The target is an SRPBCC family protein from Bacteroidota.

Target sequence: MIKLQSRTGTVSSPPQNVYSFLSDFRNFTHLVPSEMLTDWKAETDSCSFRLSNLGMAGLRMVEREPFRLIKITGEGPHALAFFLWIQMKEAEPDATHIRLTLHADVPFLFSSMASGPLQNFLDMLLDKIVDFYSQQ

Starting minibinder: SEAARRRAAMRRLRELGFSEADARELYERYGDFDFDDYDYKEVYERIRKGIKDENMRRVFDFLYNLIMDLEDDDDAKDFLRGLLRR

Predicted starting complex, target first:
């Protein structure tokens, strides 16, 4: 089991607004690099897309704690079991701290080799969220 | 040391299901390869085909291809390098 956390980012939007935006996969089109993902289709609680090498993949929101937490898991055949948490905490009345946590069911043999790339990906996702809000 | 790296690589390949002979051949051919040019995709294919445990092969394929899709070639090379050198 790999367990990773992103850096903590801060955005100038209150937790209520950040949560409302991030709790709907239809809004993720603003966060997803189009060159990495094609055939994006989304509903509030789920999405599907195509990765060039892995093929079709999907995500589903499986738990929500308003203004604080969104829990996401993977969908589809052959998907590695994982959970991704988006954690939010009030920094100031109009600012939110955001951190991502990933737990992935990776055999121990692969853990040291996979941790670096997965950490980089997790921090990139956080960077995308922070960058989106910096343009508002 | 090189001897320690070789022993660790042999152990990892045997855990994946390679025979001792196949693990030795793979390490001798690719244990010190340079990633700049060309053959990391061939290395990926040869490793994948030699993994006998279906679950381990599936996880190996998933991780390699995820890294290729979401990161870049250099990170995928480092993933393969970690199996053969560490």
């Amino acid at each position: 089991m790999i367990k990773l956390q992103s850096r903590t980012g801060t955005v100038s939007s209150p937790p209520q607004n950040v949560y409302s935006f991030l709790s709907d996969f239809r809004n993720f089109t603003h966060l997803v690099p189009s060159e990495m993902l094609t055939d994006w289709k989304a509903e509030t609680d789920s999405c599907s897309f195509r990765l060039s090498n892995l093929g079709m993949a999907g995500l589903r929101m499986v738990e929500r704690e308003p203004f604080r937490l969104i829990k996401i898991t993977g969908e589809g055949p052959h998907a590695l079991a994982f959970f991704l948490w988006i954690q939010m905490k009030e920094a100031e009345p109009d600012a939110t701290h955001i951190r991502l946590t990933l737990h992935a069911d990776v055999p121990f043999l692969f853990s040291s080799m996979a941790s670096g790339p997965l950490q980089n990906f997790l921090d990139m996702l956080l960077d995308k969220i922070v960058d989106f809000y910096s343009q508002q | 040391s090189e001897a320690a790296r070789r022993r660790a690589a042999m152990r990892r390949l045997r855990e994946l299901g390679f025979s001792e002979a196949d693990a030795r051949e793979l390490y001798e051919r690719y244990g010190d390869f340079d990633f700049d040019d060309y053959d990391y995709k061939e290395v990926y294919e040869r490793i994948r085909k030699g993994i006998k445990d279906e679950n381990m092969r599936r996880v190996f394929d998933f991780l390699y291809n995820l890294i290729m899709d979401l990161e870049d070639d250099d990170d995928a090379k480092d993933f393969l390098r970690g199996l053969l050198r560490r």

All structures and binding changes described here were predicted by computer, and none was checked by measurement.

The first variant made two mutations in the starting binder, which served as the reference: L70I in helix 4 and F79Y in helix 5. L70 had rested against the target's M36 and F121, and F79 against its M113. Predicted binding after these mutations was about the same, so neither was kept. I70 met the target's N120, F121 and M124, while Y79 stayed on M113. Both swaps preserved size and general character, which may explain the tolerance.

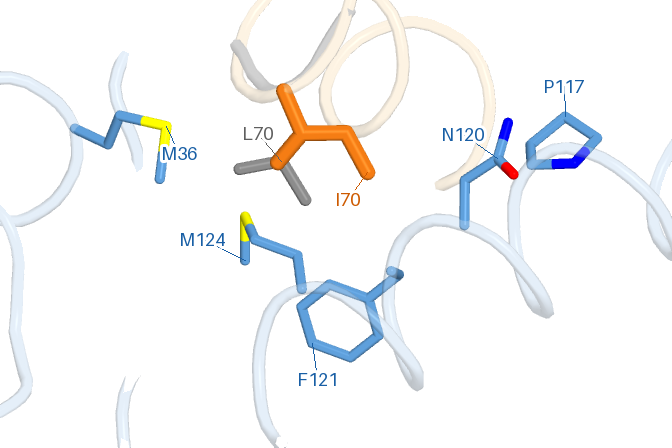
L70I near the target's M36, F121 and M124, with the old binder overlaid on the new pose, the old side chain gray, the new one orange and target residues blue. Throughout, dashed lines are the polar contacts of just the one model drawn; the text follows the consensus of the predictions, so the two can differ.

Next came F60D and D69E, both in helix 4. F60 had touched the target's F110, and D69 had hydrogen-bonded to N53 and the backbone of the target's S52–L54 stretch. Against the target, this variant was predicted to perform far worse than the reference. It could not be placed reliably, so its contacts were unknown. A charge beside F110 could be costly, though the longer glutamate might also have upset the hydrogen bonds.

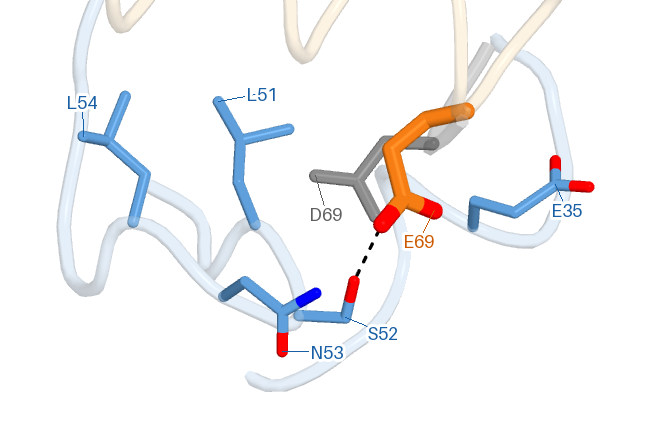
D69E beside the target's L51, S52, N53 and L54.

F60K was then paired with F62Y, which changed a helix 4 ring lying against the target's L54, A79 and L80. With these mutations, the binder was predicted to rank far below the reference. Again no dependable binding arrangement emerged. Position 60 had now taken both charges in poorly ranked variants, hinting that it needed a nonpolar side chain, although the tyrosine could have contributed.

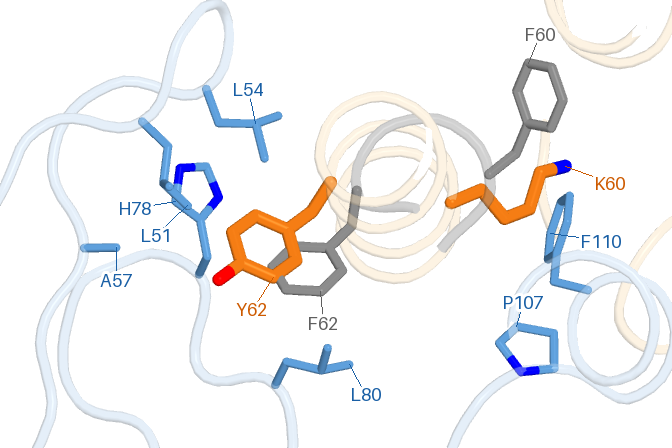
F62Y and F60K with target residues including L54, L80 and F110.

L63I and F79E altered the binder's contacts with a target helix, where L63 touched F110 and A114, and F79 touched M113. Binding after the pair was predicted to be much weaker, and the complex was too uncertain to interpret. Glutamate put a charge where a ring had met methionine, and isoleucine branches closer to the backbone than leucine, so either could have spoiled the fit.

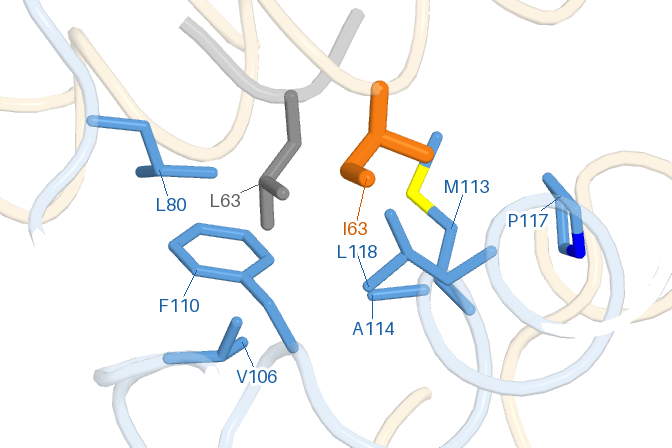
L63I among the target's F110, M113, A114 and L118.

D69Y and E71Y put two tyrosines into helix 4. D69 had held the target's S52–L54 loop through hydrogen bonds, while E71 lay against its P117 and F121, with a hydrogen bond to the F121 backbone. This variant performed better than the reference in the prediction and took its place. Y69 gave up the old hydrogen bonds and settled against the target's P33, E35, M36 and M124. Y71 touched P117 and hydrogen-bonded to N120, and the binder's L66 gained contact with M36 and P117. Rings probably suited these proline and methionine surfaces better than acids had, though the credit could not be divided.

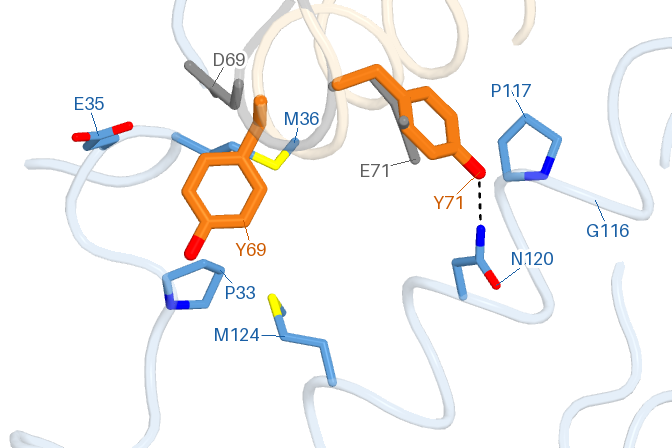
D69Y and E71Y near the target's P33, M36, P117 and N120, with the old binder overlaid on the new pose.

On that background, F60T replaced the ring touching the target's F110, and Y71M replaced the tyrosine on its P117 and N120. With both, the binder was expected to rank far below the reference. It adopted a different pose, with T60 against P107 and F110, and M71 only grazing P117. Losing two rings and the N120 hydrogen bond may have left the original orientation poorly supported.

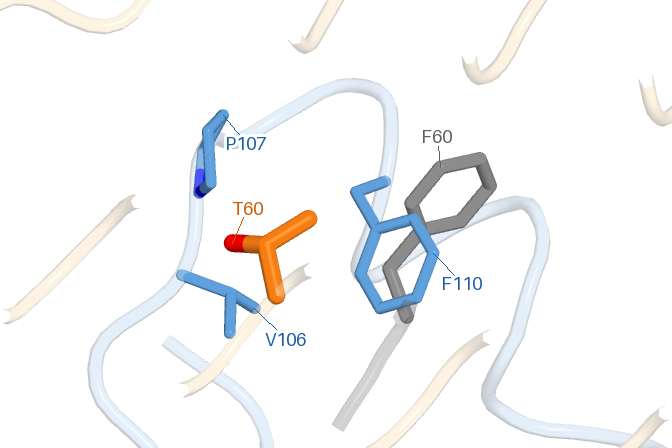
F60T beside the target's V106, P107 and F110, with the old binder overlaid on the new pose.

G82F and L83F changed the end of helix 5. G82 had made no lasting contact, while L83 touched the target's F110 and M113. Binding after these mutations was predicted to be stronger, and the variant became the reference. F82 reached M113, F83 spanned L109, F110 and M113, and the binder's E15 also met L109. The larger side chains likely covered more of this hydrophobic patch, and replacing glycine may have steadied the helix.

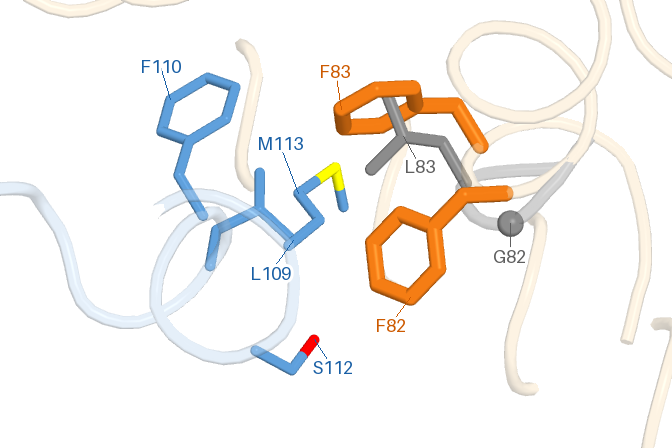
L83F and G82F beside the target's L109, F110, S112 and M113.

F60I and F62N removed two helix 4 rings, which in the current reference touched the target's F110 and M36, respectively. Against the target, the variant was predicted to do far worse than the reference, and no trustworthy pose was found. Isoleucine kept position 60 nonpolar, so either that was not enough or the small, polar asparagine at 62 was itself costly.

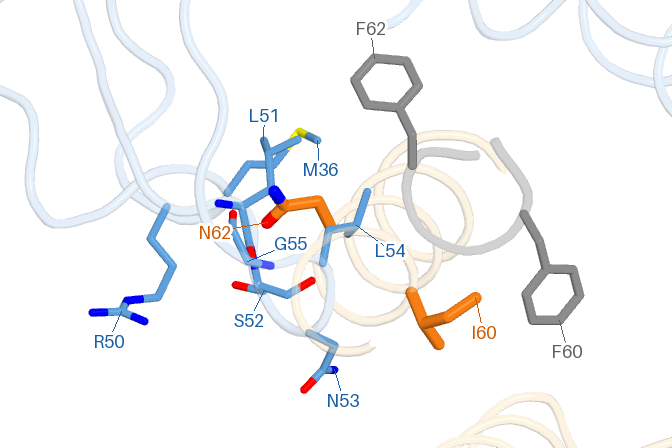
F62N and F60I with target residues including M36, S52 and L54, the variant overlaid on the earlier design's pose.

R48H changed a helix 3 residue that only brushed the target's N53 and L54, while F83Y added a hydroxyl to the ring on its L109, F110 and M113. With this pair, the binder's predicted rank fell below the reference. H48 made no steady contact and Y83 lost M113. The binder's F79 also left F110, and its E54 lost a hydrogen bond to the target's H78. The hydroxyl may have been a poor match for the hydrophobic patch.

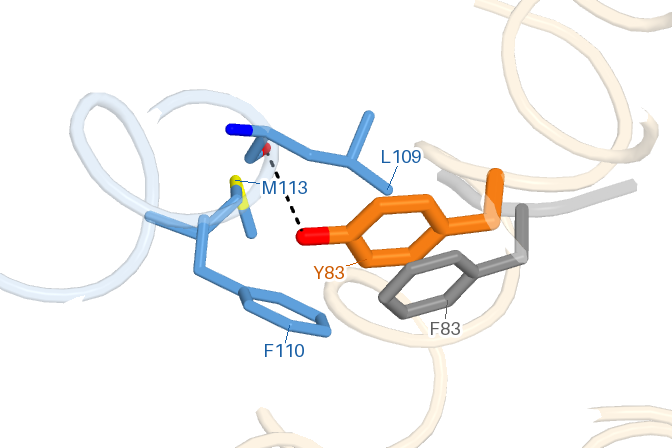
F83Y beside the target's L109, F110 and M113.

F83Y was also tried with L66I, at a helix 4 leucine nestled among the target's M36, P117, L118 and F121. Predicted binding after these mutations was much weaker. I66 no longer reached L118, Y83 again lost M113, and the binder's R12, Y71 and F79 lost contact with L109, P117 and F110, respectively. New contacts with the target's N53 and L54 apparently did not compensate. Leucine's shape may have mattered at 66, beyond its hydrophobicity.

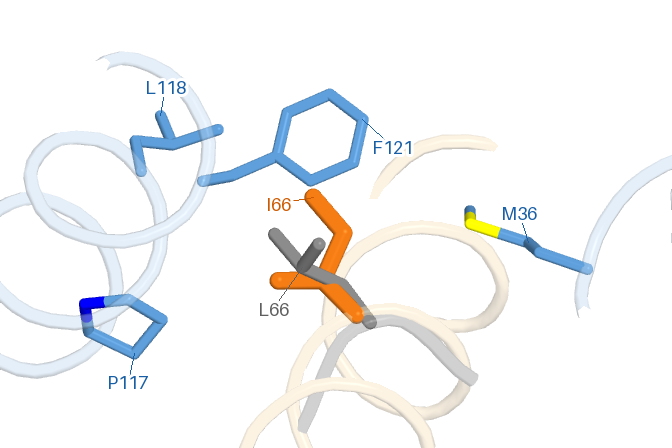
L66I among the target's M36, P117, L118 and F121.

L66N changed the same leucine, alongside R12F, at a helix 1 arginine touching the target's L109. In the prediction, this variant performed far worse than the reference, and its position on the target remained unresolved. A polar amide in the nonpolar surroundings of position 66 was a plausible cause, but R12F was never tested separately.

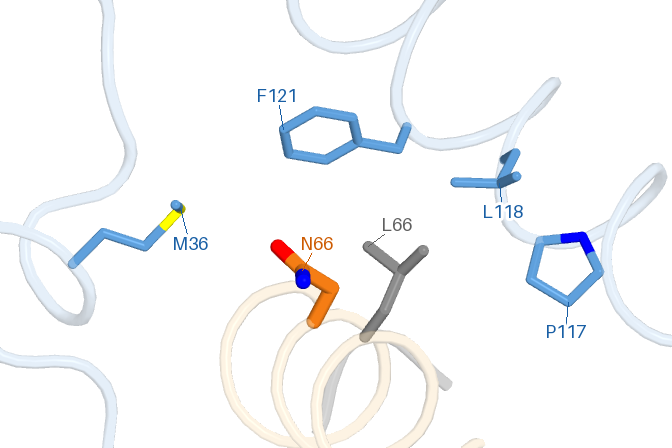
L66N among the target's M36, P117, L118 and F121.

F62Y and L70W enlarged two helix 4 residues. F62 had touched the target's M36, and L70 its P117, N120 and F121. With these mutations, the binder was predicted to rank below the reference. Y62 lay against the target's L51, L54 and L80 instead of M36. W70 traded P117 for M124, which the binder's Y69 stopped touching. Since the smaller isoleucine had been tolerated at 70 earlier, tryptophan may have crowded its neighbor, although F62Y could share the blame.

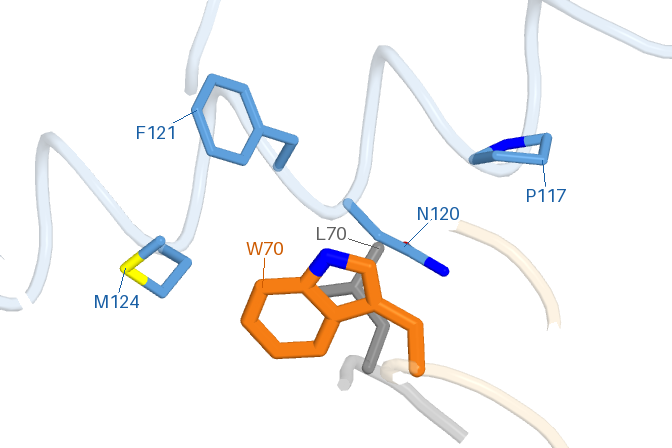
L70W beside the target's P117, N120, F121 and M124.

R48Q, at the arginine skimming the target's N53 and L54, was combined with F83Y on the L109–M113 patch. Binding after the pair was computed to be much weaker. Q48 found no steady partner, and once more Y83 lost M113 while the binder's F79 lost F110. That recurring pattern pointed to the tyrosine as a liability, though it was never isolated. The contacts did not explain why this variant fell further than the one with R48H.

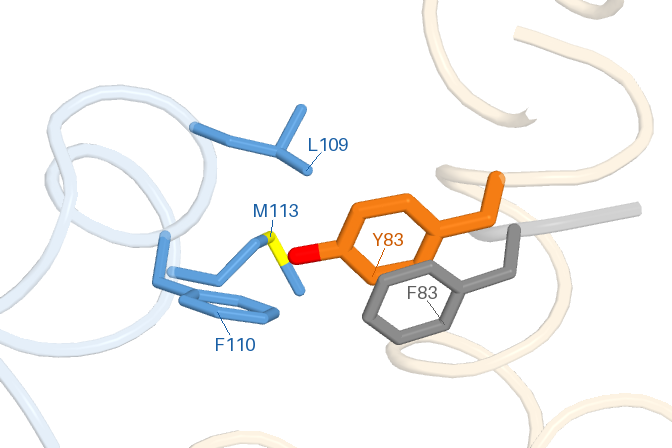
F83Y with the target's L109, F110 and M113.

L16V shortened a helix 1 residue touching the target's L109 and F110. It came with R58K in helix 4, where arginine lay against the target's H78 and L80 and hydrogen-bonded to the H78 backbone. The variant was predicted to perform worse than the reference. V16 lost F110, and K58 kept its packing but bonded to the P77 backbone instead. The binder's F83 lost L109, and its E54 lost the H78 hydrogen bond. Both sites may have needed the reach of the original side chains.

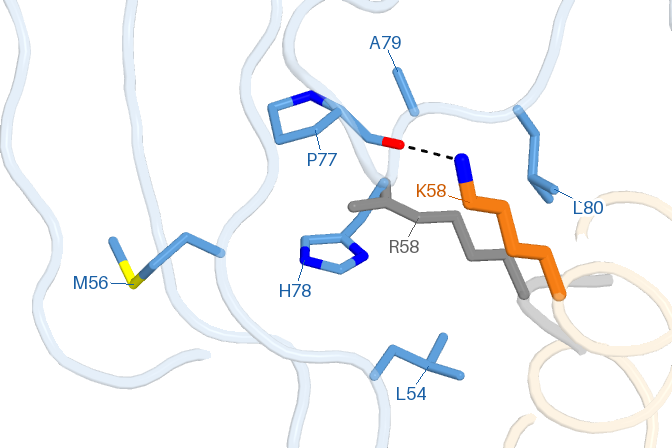
R58K beside the target's P77, H78, A79 and L80.

E54R and L63P both fell in helix 4, where E54 hydrogen-bonded to the target's H78 and L63 touched its F110 and A114. With them, the binder was expected to rank far below the reference, and no reliable complex was obtained. Proline in mid-helix breaks backbone hydrogen bonding and could have distorted the main binding helix. The charge reversal at 54 may have added to the damage.

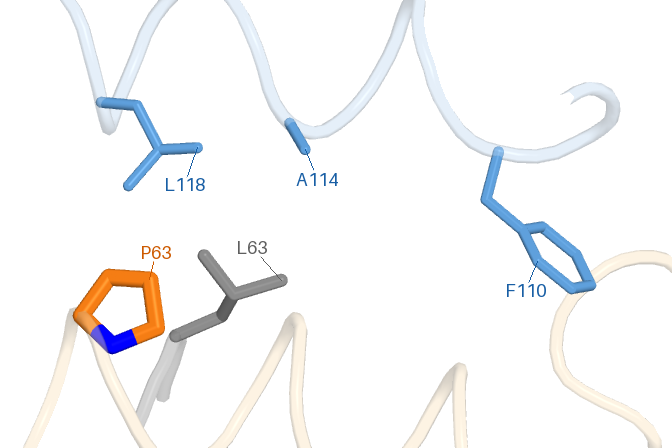
L63P near the target's F110, A114 and L118.

Y44L and E45G changed helix 3, where Y44 had no persistent contact and E45 only grazed the target's N53. Predicted binding after these mutations was essentially unchanged, and the reference stayed. Neither new residue engaged the target steadily, so there was probably little to lose or gain at this edge.

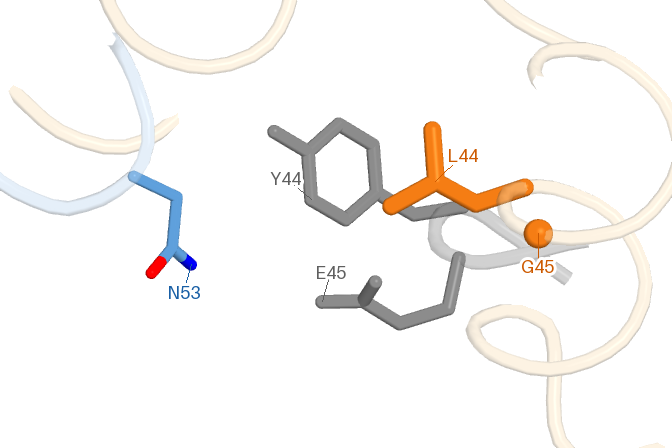
Y44L and E45G near the target's N53.

A8R and N55R introduced two arginines. A8, in helix 1, had no steady contact, and N55, in helix 4, lightly touched the target's L80 and P107. Against the target, this variant was predicted to perform better than the reference, and both mutations were kept. R8 remained unengaged, but R55 formed a salt bridge with the target's D105 and lay against P107. The binder's Y44 also gained a hydrogen bond to the target's N53, and R58 met its L54. The salt bridge was the likeliest explanation, although an indirect effect of R8 could not be excluded.

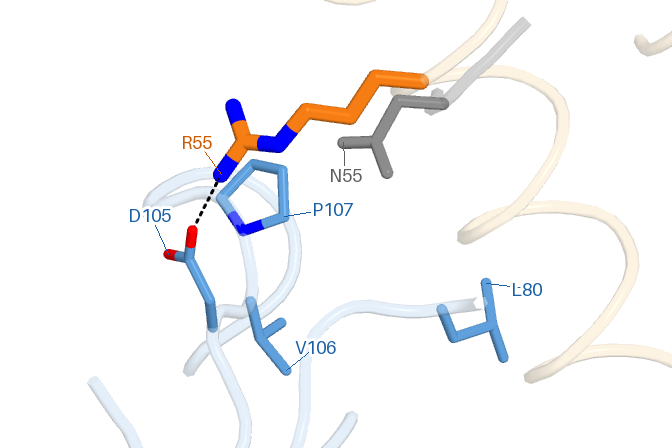
N55R beside the target's L80, D105, V106 and P107.

That variant was the best overall. It carried A8R, N55R, D69Y, E71Y, G82F and L83F, had a confidently modelled interface, and was predicted to bind far better than the starting design.

Final minibinder: SEAARRRRAMRRLRELGFSEADARELYERYGDFDFDDYDYKEVYERIRKGIKDERMRRVFDFLYNLIMYLYDDDDAKDFLRFFLRR

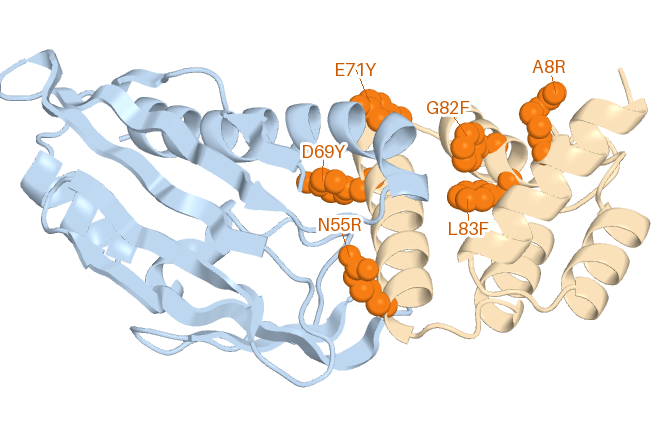
The final complex, with the target pale blue, the binder pale orange and the side chains that differ from the start as orange spheres.

For this target, the predictions favored broad hydrophobic coverage, led by the binder's helix 4. The target's L109, F110 and M113 were best matched by leucines at binder positions 16 and 63 and phenylalanines at 60, 79, 82 and 83. The surface around its M36, P117 and F121 favored phenylalanine at 62, leucine at 66, a medium-sized aliphatic residue at 70, and tyrosines at 69 and 71. Around that core, arginines at 55 and 58 suited the target's D105 and its H78 loop.

The predictions disfavored variants that replaced F60, put charged or small polar residues into the hydrophobic core, swapped L63 or L66 for isoleucine, or placed proline in helix 4. Tyrosine at 62 or 83 and tryptophan at 70 also appeared only in lower-ranked variants. Because every mutation came with a partner, these preferences are inferences, firmest where a pattern recurred, as it did at 60 and 83.